# Nanobody variants against ribosomal RNA large subunit methyltransferase E

The target is bacterial ribosomal RNA large subunit methyltransferase E.

Target sequence: MHQDNWSLKAKKMGYRSRAVFKLEEILLKLHKNQINKVLDLGSAPGGWSQFIINKYPHSKIIAVDILHMEPIDGVQFIKKNIEDIDSIQLINSQKGKFDLVISDIAPNLTGISAVDNENIYELNKITINLANIYLSEVNSAVVIKTFQNNNFKSLKKEMELFFKIVQTYKPAASKNKSAETYLYGAR

Starting nanobody, numbered sequentially along the chain: ELQLVESGGGLVQAGGSLTVSCAASGFTFSEYVMGWSRQAPGKERELVAAITRQGTPGYADTVKGRFTISRDNAKNTLYLQMNSLKPEDTAMYYCAATEPRYASDNSDEFAYWGQGTQVTVSG

Folding the sequences together gives this model.
Amino acid sequence: MHQDNWSLKAKKMGYRSRAVFKLEEILLKLHKNQINKVLDLGSAPGGWSQFIINKYPHSKIIAVDILHMEPIDGVQFIKKNIEDIDSIQLINSQKGKFDLVISDIAPNLTGISAVDNENIYELNKITINLANIYLSEVNSAVVIKTFQNNNFKSLKKEMELFFKIVQTYKPAASKNKSAETYLYGAR
Amino acid sequence: ELQLVESGGGLVQAGGSLTVSCAASGFTFSEYVMGWSRQAPGKERELVAAITRQGTPGYADTVKGRFTISRDNAKNTLYLQMNSLKPEDTAMYYCAATEPRYASDNSDEFAYWGQGTQVTVSG
């Protein structure tokens, strides 16, 4: 059994994963005074949604994952693939109405980097497109998990088509050797 | 029901070439990441090649430059062209498939496998 200090801290604070501390760090950089309506993509087991409801108790959160997530008061969870999100009337009826889209998802990995890097890029393009559709045109932001790889610059340029501010962030809570990084976009 | 049926295996001399194929049915082939794994006697299964839904191939170091993976979405068929074969390429070759899964915790691995086709390289 091997469990890092971040996972232990999350457990002691009643959070479902260490990922909550990654979002905490990123949101501090956002300086948003208000977070009212959130779309949480890849929400299971629920740490990011828990954190947001705790910090912004009047926020409305819709959470989506193909994995099971235990209920969280104040969070509407839908078990579905994000590629099918437009078929969900609860979400589809609210295009342009979210002020935050968060995504801590990744594709299943084969271990062959050429394939994995392309699958990551395709996922991130889907996520950027969803953020563009569902976020309000002003005072809104997106946070996307990605990886430092050969497609990273292209992904950042695609994000810049829709967001005036695009920043890269590596949280302290991320494992040091991981190529994992986050893109933050604001408009 | 998802089915993966490999064919084209056989005996080939070292330095020779062979193409194996995998006929797929029971799912929307174009929506799946496909791959080839092999297992030699007494060894663990290893993924040797994979190809994205969009056709981007990738290879394990042990076969780079010698093997070519390709897919024909119109025929629901996956191919592995194997050139410059060596005795150590001798293995049962398995077709593999997985639908891309987008989740917060992702480890792995192809979800579906065929029964395999034997490739034996003599010499």

Every structure and outcome here is a prediction, and none rests on a binding measurement.

## Round 1: Tyr102Asn

We begin in CDR3 with Tyr102Asn, which is predicted to weaken binding greatly. The tyrosine lies against the target's Ile82, Glu83, Ile105, Pro107 and Leu123, a mostly nonpolar patch. With asparagine, the nanobody cannot be placed reliably on the target. A small polar amide probably cannot cover the surface that the ring does.

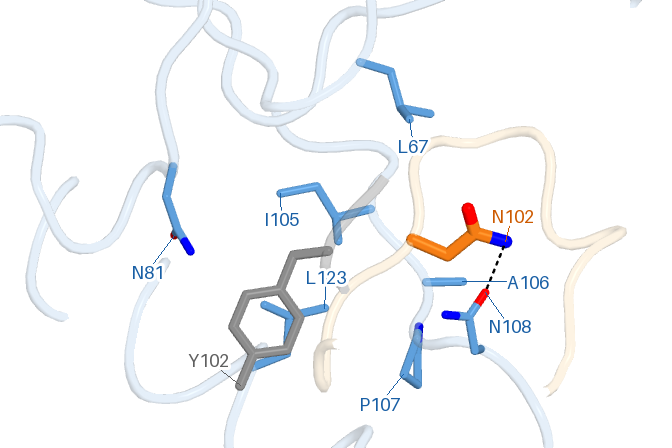
Tyr102Asn with target residues including Ile105, Pro107 and Leu123; in close-ups the old side chain is gray, the new one orange and the target's residues blue. These views use one predicted model apiece and draw its polar contacts as dashes; the text counts only contacts that most of the models share.

## Round 2: Gly58Leu

Gly58Leu, in CDR2, gives a far poorer predicted binder. The glycine only grazes the target's Ile112, Ala114 and Val115, and the leucine variant has no trustworthy pose. Those nonpolar neighbors might seem to invite a leucine, but they may sit too close to leave room for it.

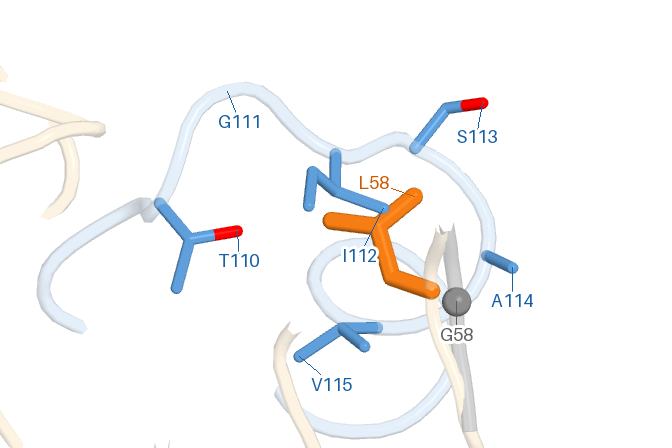
Gly58Leu laid onto the earlier design's pose, with target residues Thr110 through Val115.

## Round 3: Arg53Glu

The calculation strongly disfavors Arg53Glu, also in CDR2. The arginine forms a salt bridge with the target's Glu83, whereas the variant's placement is uncertain. Reversing the charge would bring two carboxylates together, likely turning attraction into repulsion.

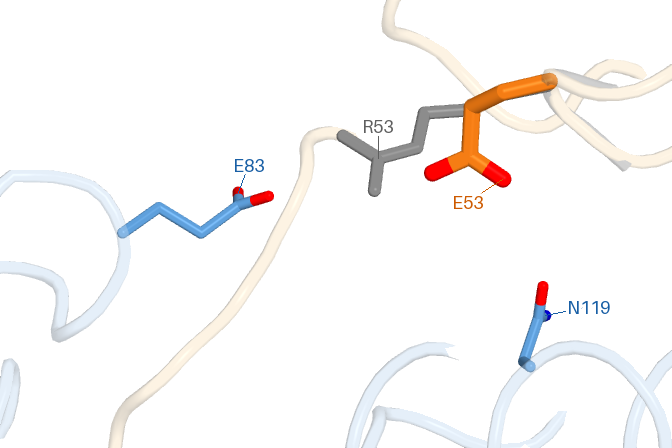
Arg53Glu overlaid on the earlier design's pose, with the target's Glu83 and Asn119.

## Round 4: Tyr102Ile

Back in CDR3, Tyr102Ile is a predicted loss, though a smaller one than asparagine. The tyrosine's packing around the target's Ile105 and Leu123 gives way to an unsettled complex. Keeping a hydrophobic side chain may soften the damage, but isoleucine lacks the tyrosine's reach, flat face and hydroxyl.

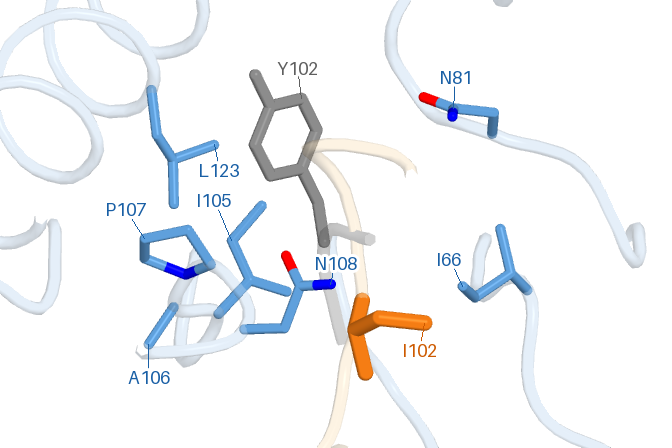
Tyr102Ile on the earlier design's pose, with target residues including Ile66, Ile105, Pro107 and Leu123.

## Round 5: Asp105Met

Asp105Met is predicted to be harmful. This CDR3 aspartate has no consistent partner on the target, and the methionine variant yields no dependable pose, so the contacts do not explain the result.

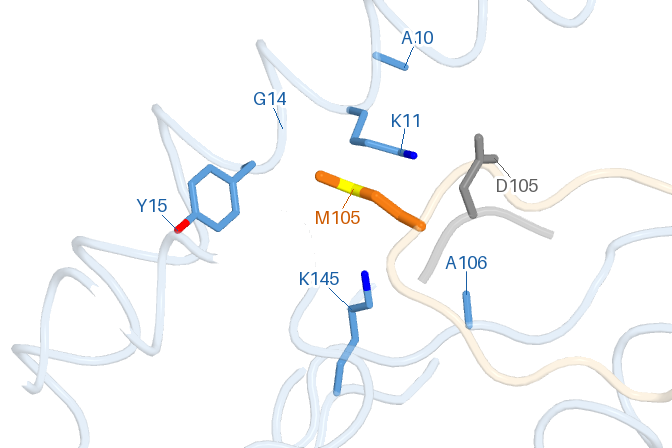
Asp105Met with target residues including Lys11, Tyr15, Ala106 and Lys145.

## Round 6: Ala50Val

Ala50Val, in CDR2, brings a large predicted loss. The alanine's methyl group rests on the target's Val115, and with valine the binding arrangement becomes unclear. The fit may already be too snug for a branched side chain. The starting design remains our incumbent, the best so far.

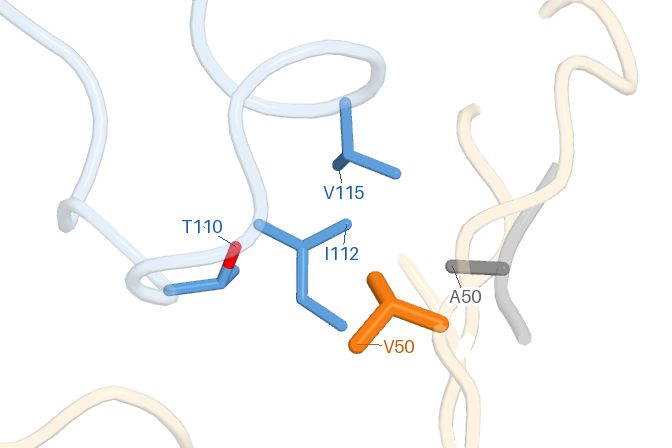
Ala50Val with the target's Thr110, Ile112 and Val115.

## Round 7: Pro100Phe

Pro100Phe, in CDR3, is predicted to strengthen binding and becomes the incumbent. Proline merely brushes the target's Asn81 and Asn108, while phenylalanine settles against Pro107 and the helix residues Asn119, Glu122 and Leu123. The ring plausibly buries surface that proline leaves uncovered.

Its neighbors adjust as well. The binder's Tyr102 leaves the target's Pro107, meets Gly42 and Ile66, and hydrogen-bonds to the backbone of Ile82. The binder's Arg101 gives up a hydrogen bond from its backbone to the target's Asn108.

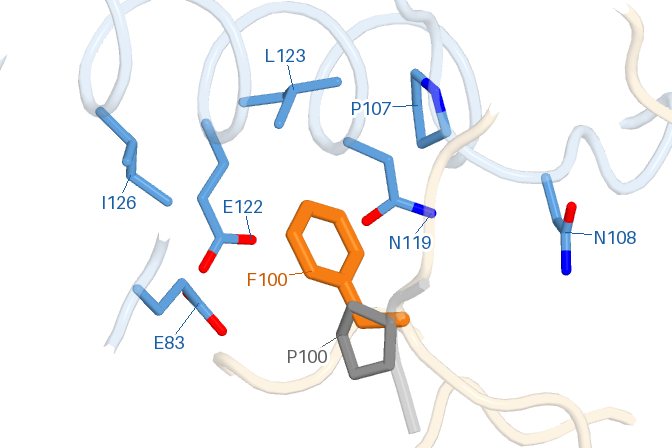
Pro100Phe with target residues including Pro107, Asn119, Glu122 and Leu123.

## Round 8: Ser107Trp

With Ser107Trp we get a poorer predicted binder. Serine at this CDR3 position only skims the target's Leu109, and tryptophan does no more. The large ring apparently finds nowhere to bury itself, although the contacts leave the loss unexplained.

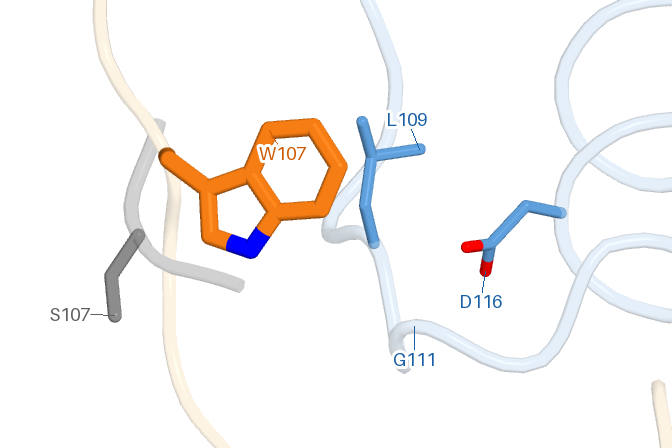
Ser107Trp with the target's Leu109, Gly111 and Asp116.

## Round 9: Ser107Arg/Glu109Ala

Ser107Arg/Glu109Ala is favored by the calculation, and both CDR3 substitutions carry forward. Like the serine, the arginine stays peripheral, lightly touching the target's Leu109 and now Asn108 too. The glutamate only grazes the target's Leu109, whereas the alanine sits against Thr110. Trading a carboxylate for a methyl group may allow a closer approach, but we cannot divide the credit between the substitutions.

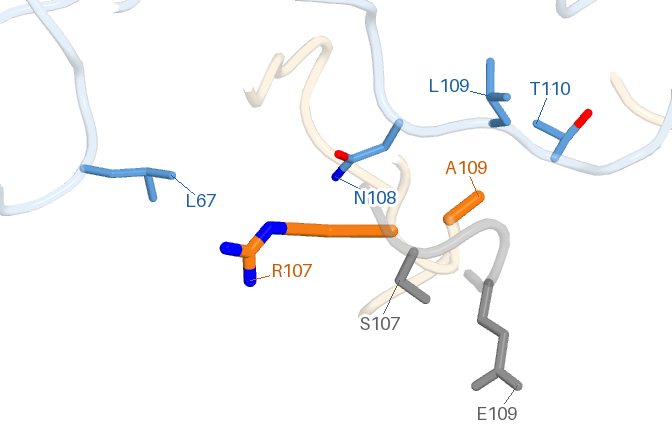
Ser107Arg/Glu109Ala with the target's Leu67, Asn108, Leu109 and Thr110.

## Round 10: Phe100Met

Phe100Met is predicted to be harmless but no improvement, so the incumbent keeps phenylalanine. Methionine still covers the target's Pro107 and Asn119, though no longer Glu122 and Leu123. The binder's Tyr102 also loses its packing with the target's Gly42 and Ile66 and its hydrogen bond to Ile82. The even result suggests that a sizable nonpolar side chain can serve here without being aromatic.

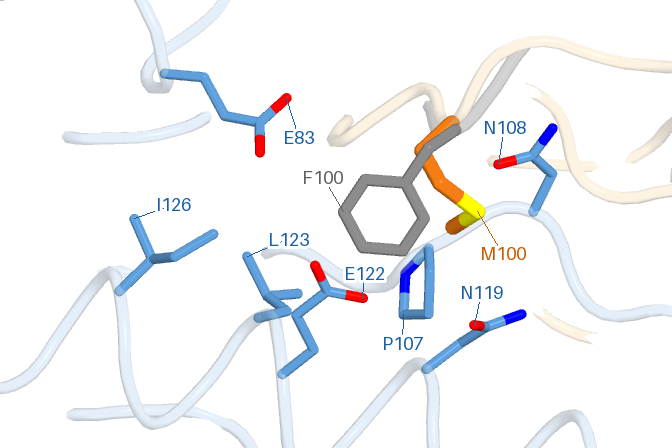
Phe100Met with target residues including Pro107, Asn119, Glu122 and Leu123.

## Round 11: Gly58Trp

Gly58Trp is predicted to weaken binding sharply. Glycine's faint contact with the target's Ile112, Ala114 and Val115 is replaced by a complex too uncertain to interpret. As with leucine, crowding is the likely cause.

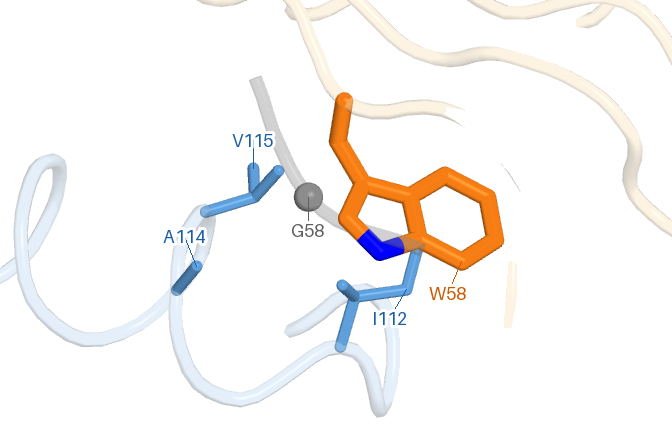
Gly58Trp with the target's Ile112, Ala114 and Val115.

## Round 12: Glu31Arg

In CDR1, Glu31Arg is a predicted gain and joins the incumbent. The glutamate has no lasting contact with the target, but the arginine forms a salt bridge with its Asp84. Since the target's Glu83 is next door, a positive charge probably suits this acidic loop better than a negative one.

The gain comes despite losses in CDR3. The binder's Tyr102 lets go of the target's Ile82, both packing and hydrogen bond, and the binder's Ala103 loses its backbone hydrogen bond with the target's Ala106.

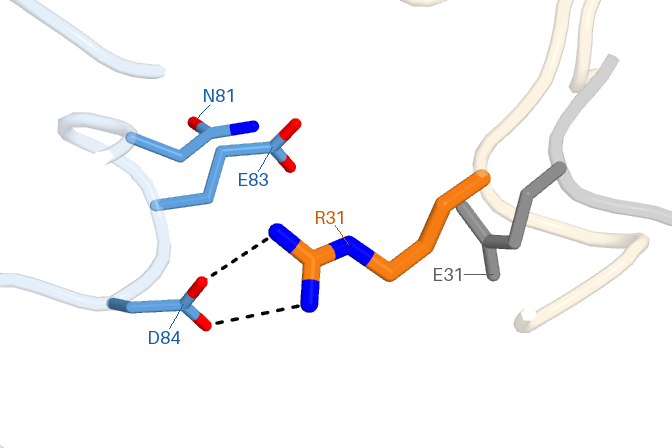
Glu31Arg with the target's Asn81, Glu83 and Asp84.

## Round 13: Pro57Phe/Thr98Trp

Pro57Phe/Thr98Trp makes a much poorer predicted binder. In CDR2, phenylalanine skims the target's Ala114 and Val115 just as proline does. In CDR3, the incumbent's Thr98 has no stable contact, while tryptophan presses on the target's Asn108 and Thr110. The binder's Ala50 also reaches that threonine, and its Glu99 backbone and Arg101 engage that asparagine.

Meanwhile, the binder's Phe100 loses the target's Asn119 and Glu122, and the binder's Ala109 parts from the target's Thr110. The added bulk may displace better contacts than it creates, though neither substitution can be blamed alone.

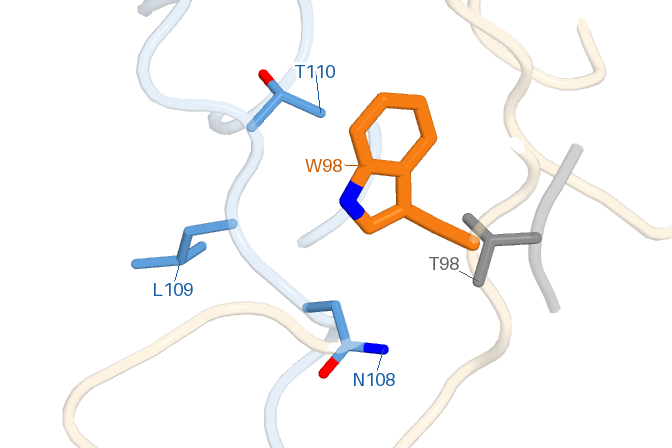
Thr98Trp with the target's Asn108, Leu109 and Thr110.

## Round 14: Gly58Asn/Tyr59Arg

The CDR2 pair Gly58Asn/Tyr59Arg is heavily disfavored by the calculation. Asparagine lies against the target's Ile112 and Ala114, where glycine only brushes Ile112 and Val115. At binder position 59, both side chains make just a glancing contact with the target's Ile112. Squeezing a polar amide against nonpolar surface could be costly, which fits the other Gly58 variants, but replacing the tyrosine may contribute too.

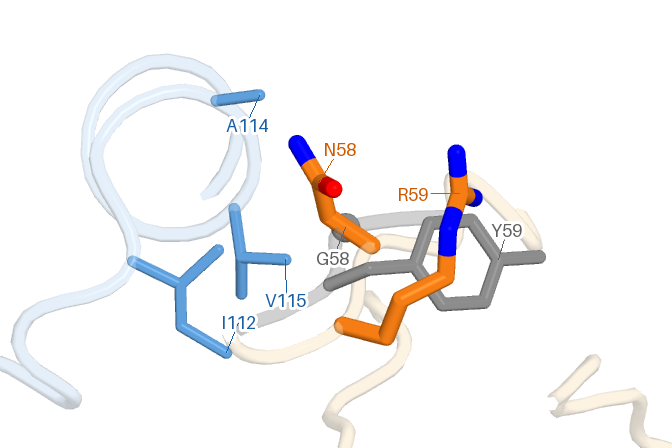
Gly58Asn/Tyr59Arg with the target's Ile112, Ala114 and Val115.

## Round 15: Ala109His

Ala109His is predicted to weaken binding. The alanine rests on the target's Thr110, while histidine finds no regular partner. The binder's Ala50 picks up contact with that threonine and its Thr98 hydrogen-bonds to the target's Asn108, without making up the difference. Since glutamate also makes little contact here, a small side chain seems to fit best.

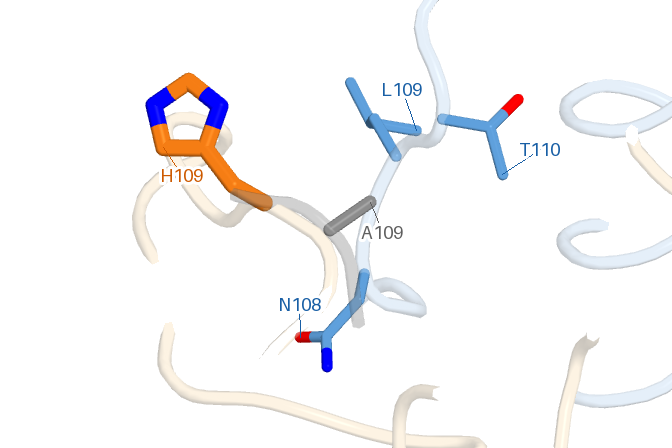
Ala109His with the target's Asn108, Leu109 and Thr110.

## Round 16: Phe100Gln

Phe100Gln comes out as a predicted loss. Phenylalanine covers the target's Pro107, Asn119, Glu122 and Leu123, and its backbone hydrogen-bonds to that of Asn108. Glutamine keeps only a light touch on the helix residues. It is close in size to the tolerated methionine, so polarity is the likelier problem.

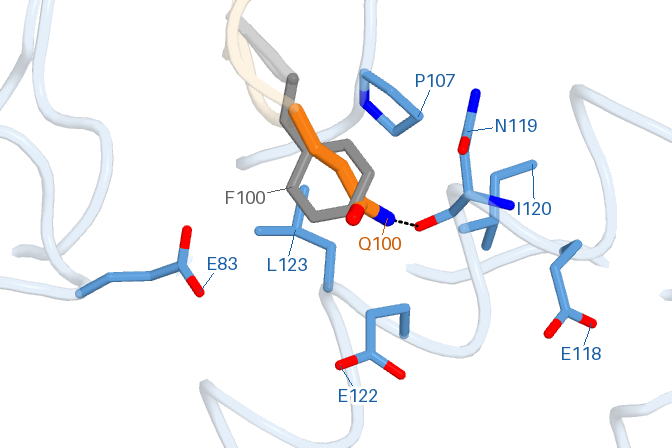
Phe100Gln with target residues including Pro107, Asn119, Glu122 and Leu123.

## Round 17: Gly58Ile

Gly58Ile is predicted to be very harmful. Glycine lies just within reach of the target's Ile112 and Val115, and the isoleucine variant has no convincing placement. Lack of space is again plausible, although CDR2 may also need a backbone shape that glycine adopts most easily.

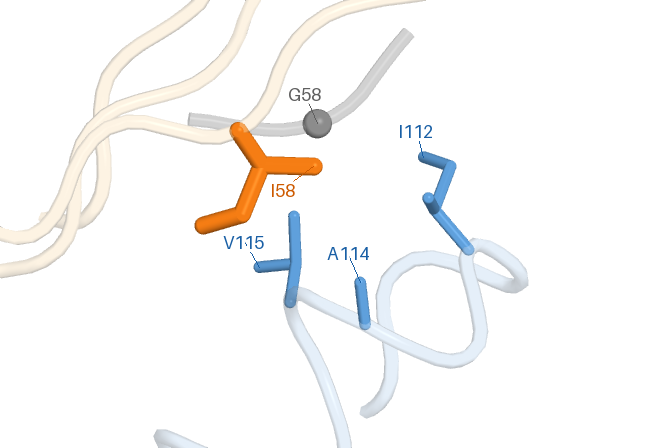
Gly58Ile with the target's Ile112, Ala114 and Val115.

## The best design and what the predictions favor

The best design carries Glu31Arg/Pro100Phe/Ser107Arg/Glu109Ala. It is a far better predicted binder than the start, and its interface is modelled with confidence.

Final sequence: ELQLVESGGGLVQAGGSLTVSCAASGFTFSRYVMGWSRQAPGKERELVAAITRQGTPGYADTVKGRFTISRDNAKNTLYLQMNSLKPEDTAMYYCAATEFRYASDNRDAFAYWGQGTQVTVSG

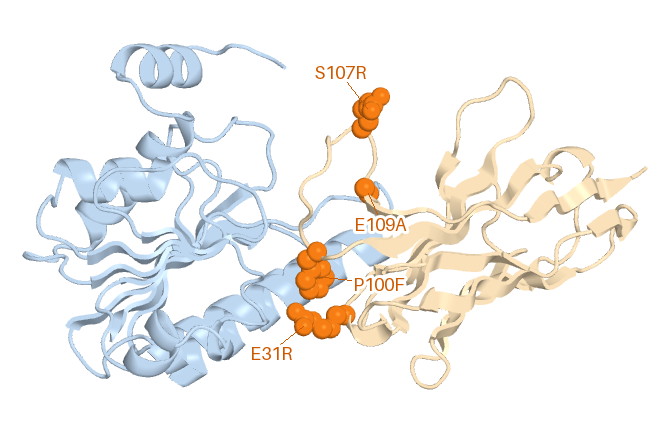
The whole final complex, with the target pale blue, the binder pale orange and the side chains that differ from the start as orange spheres.

So what does this target want? Opposite its acidic residues, the predictions favor positive charge. The binder's Arg31 pairs with the target's Asp84, Arg53 with the target's Glu83 and Glu122, and Arg101 with the target's Asp65.

In CDR3, they favor a large nonpolar side chain at position 100, phenylalanine or methionine, against the target's Pro107 and the nearby helix. Tyrosine is preferred to isoleucine or asparagine at 102, although that comparison comes from the starting design. In the final model it rests on the target's Asn108, while the binder's Arg101 lies along the target's Leu67 and Ile105.

Along the target's stretch from Thr110 to Val115, the calculation prefers small binder residues at Ala50, Gly58 and Ala109. The binder's Leu47, Thr52 and Phe110 also line this stretch, and its Gln54 and Thr56 meet the helix, but these positions are untested.

The predictions argue against negative charge facing the acidic loop, polar amides at 100 or 102, and extra bulk at 50, 58 or 109. They favor larger side chains where there is uncovered surface or an opposite charge to reach, and small ones where the two proteins already seem to fit closely.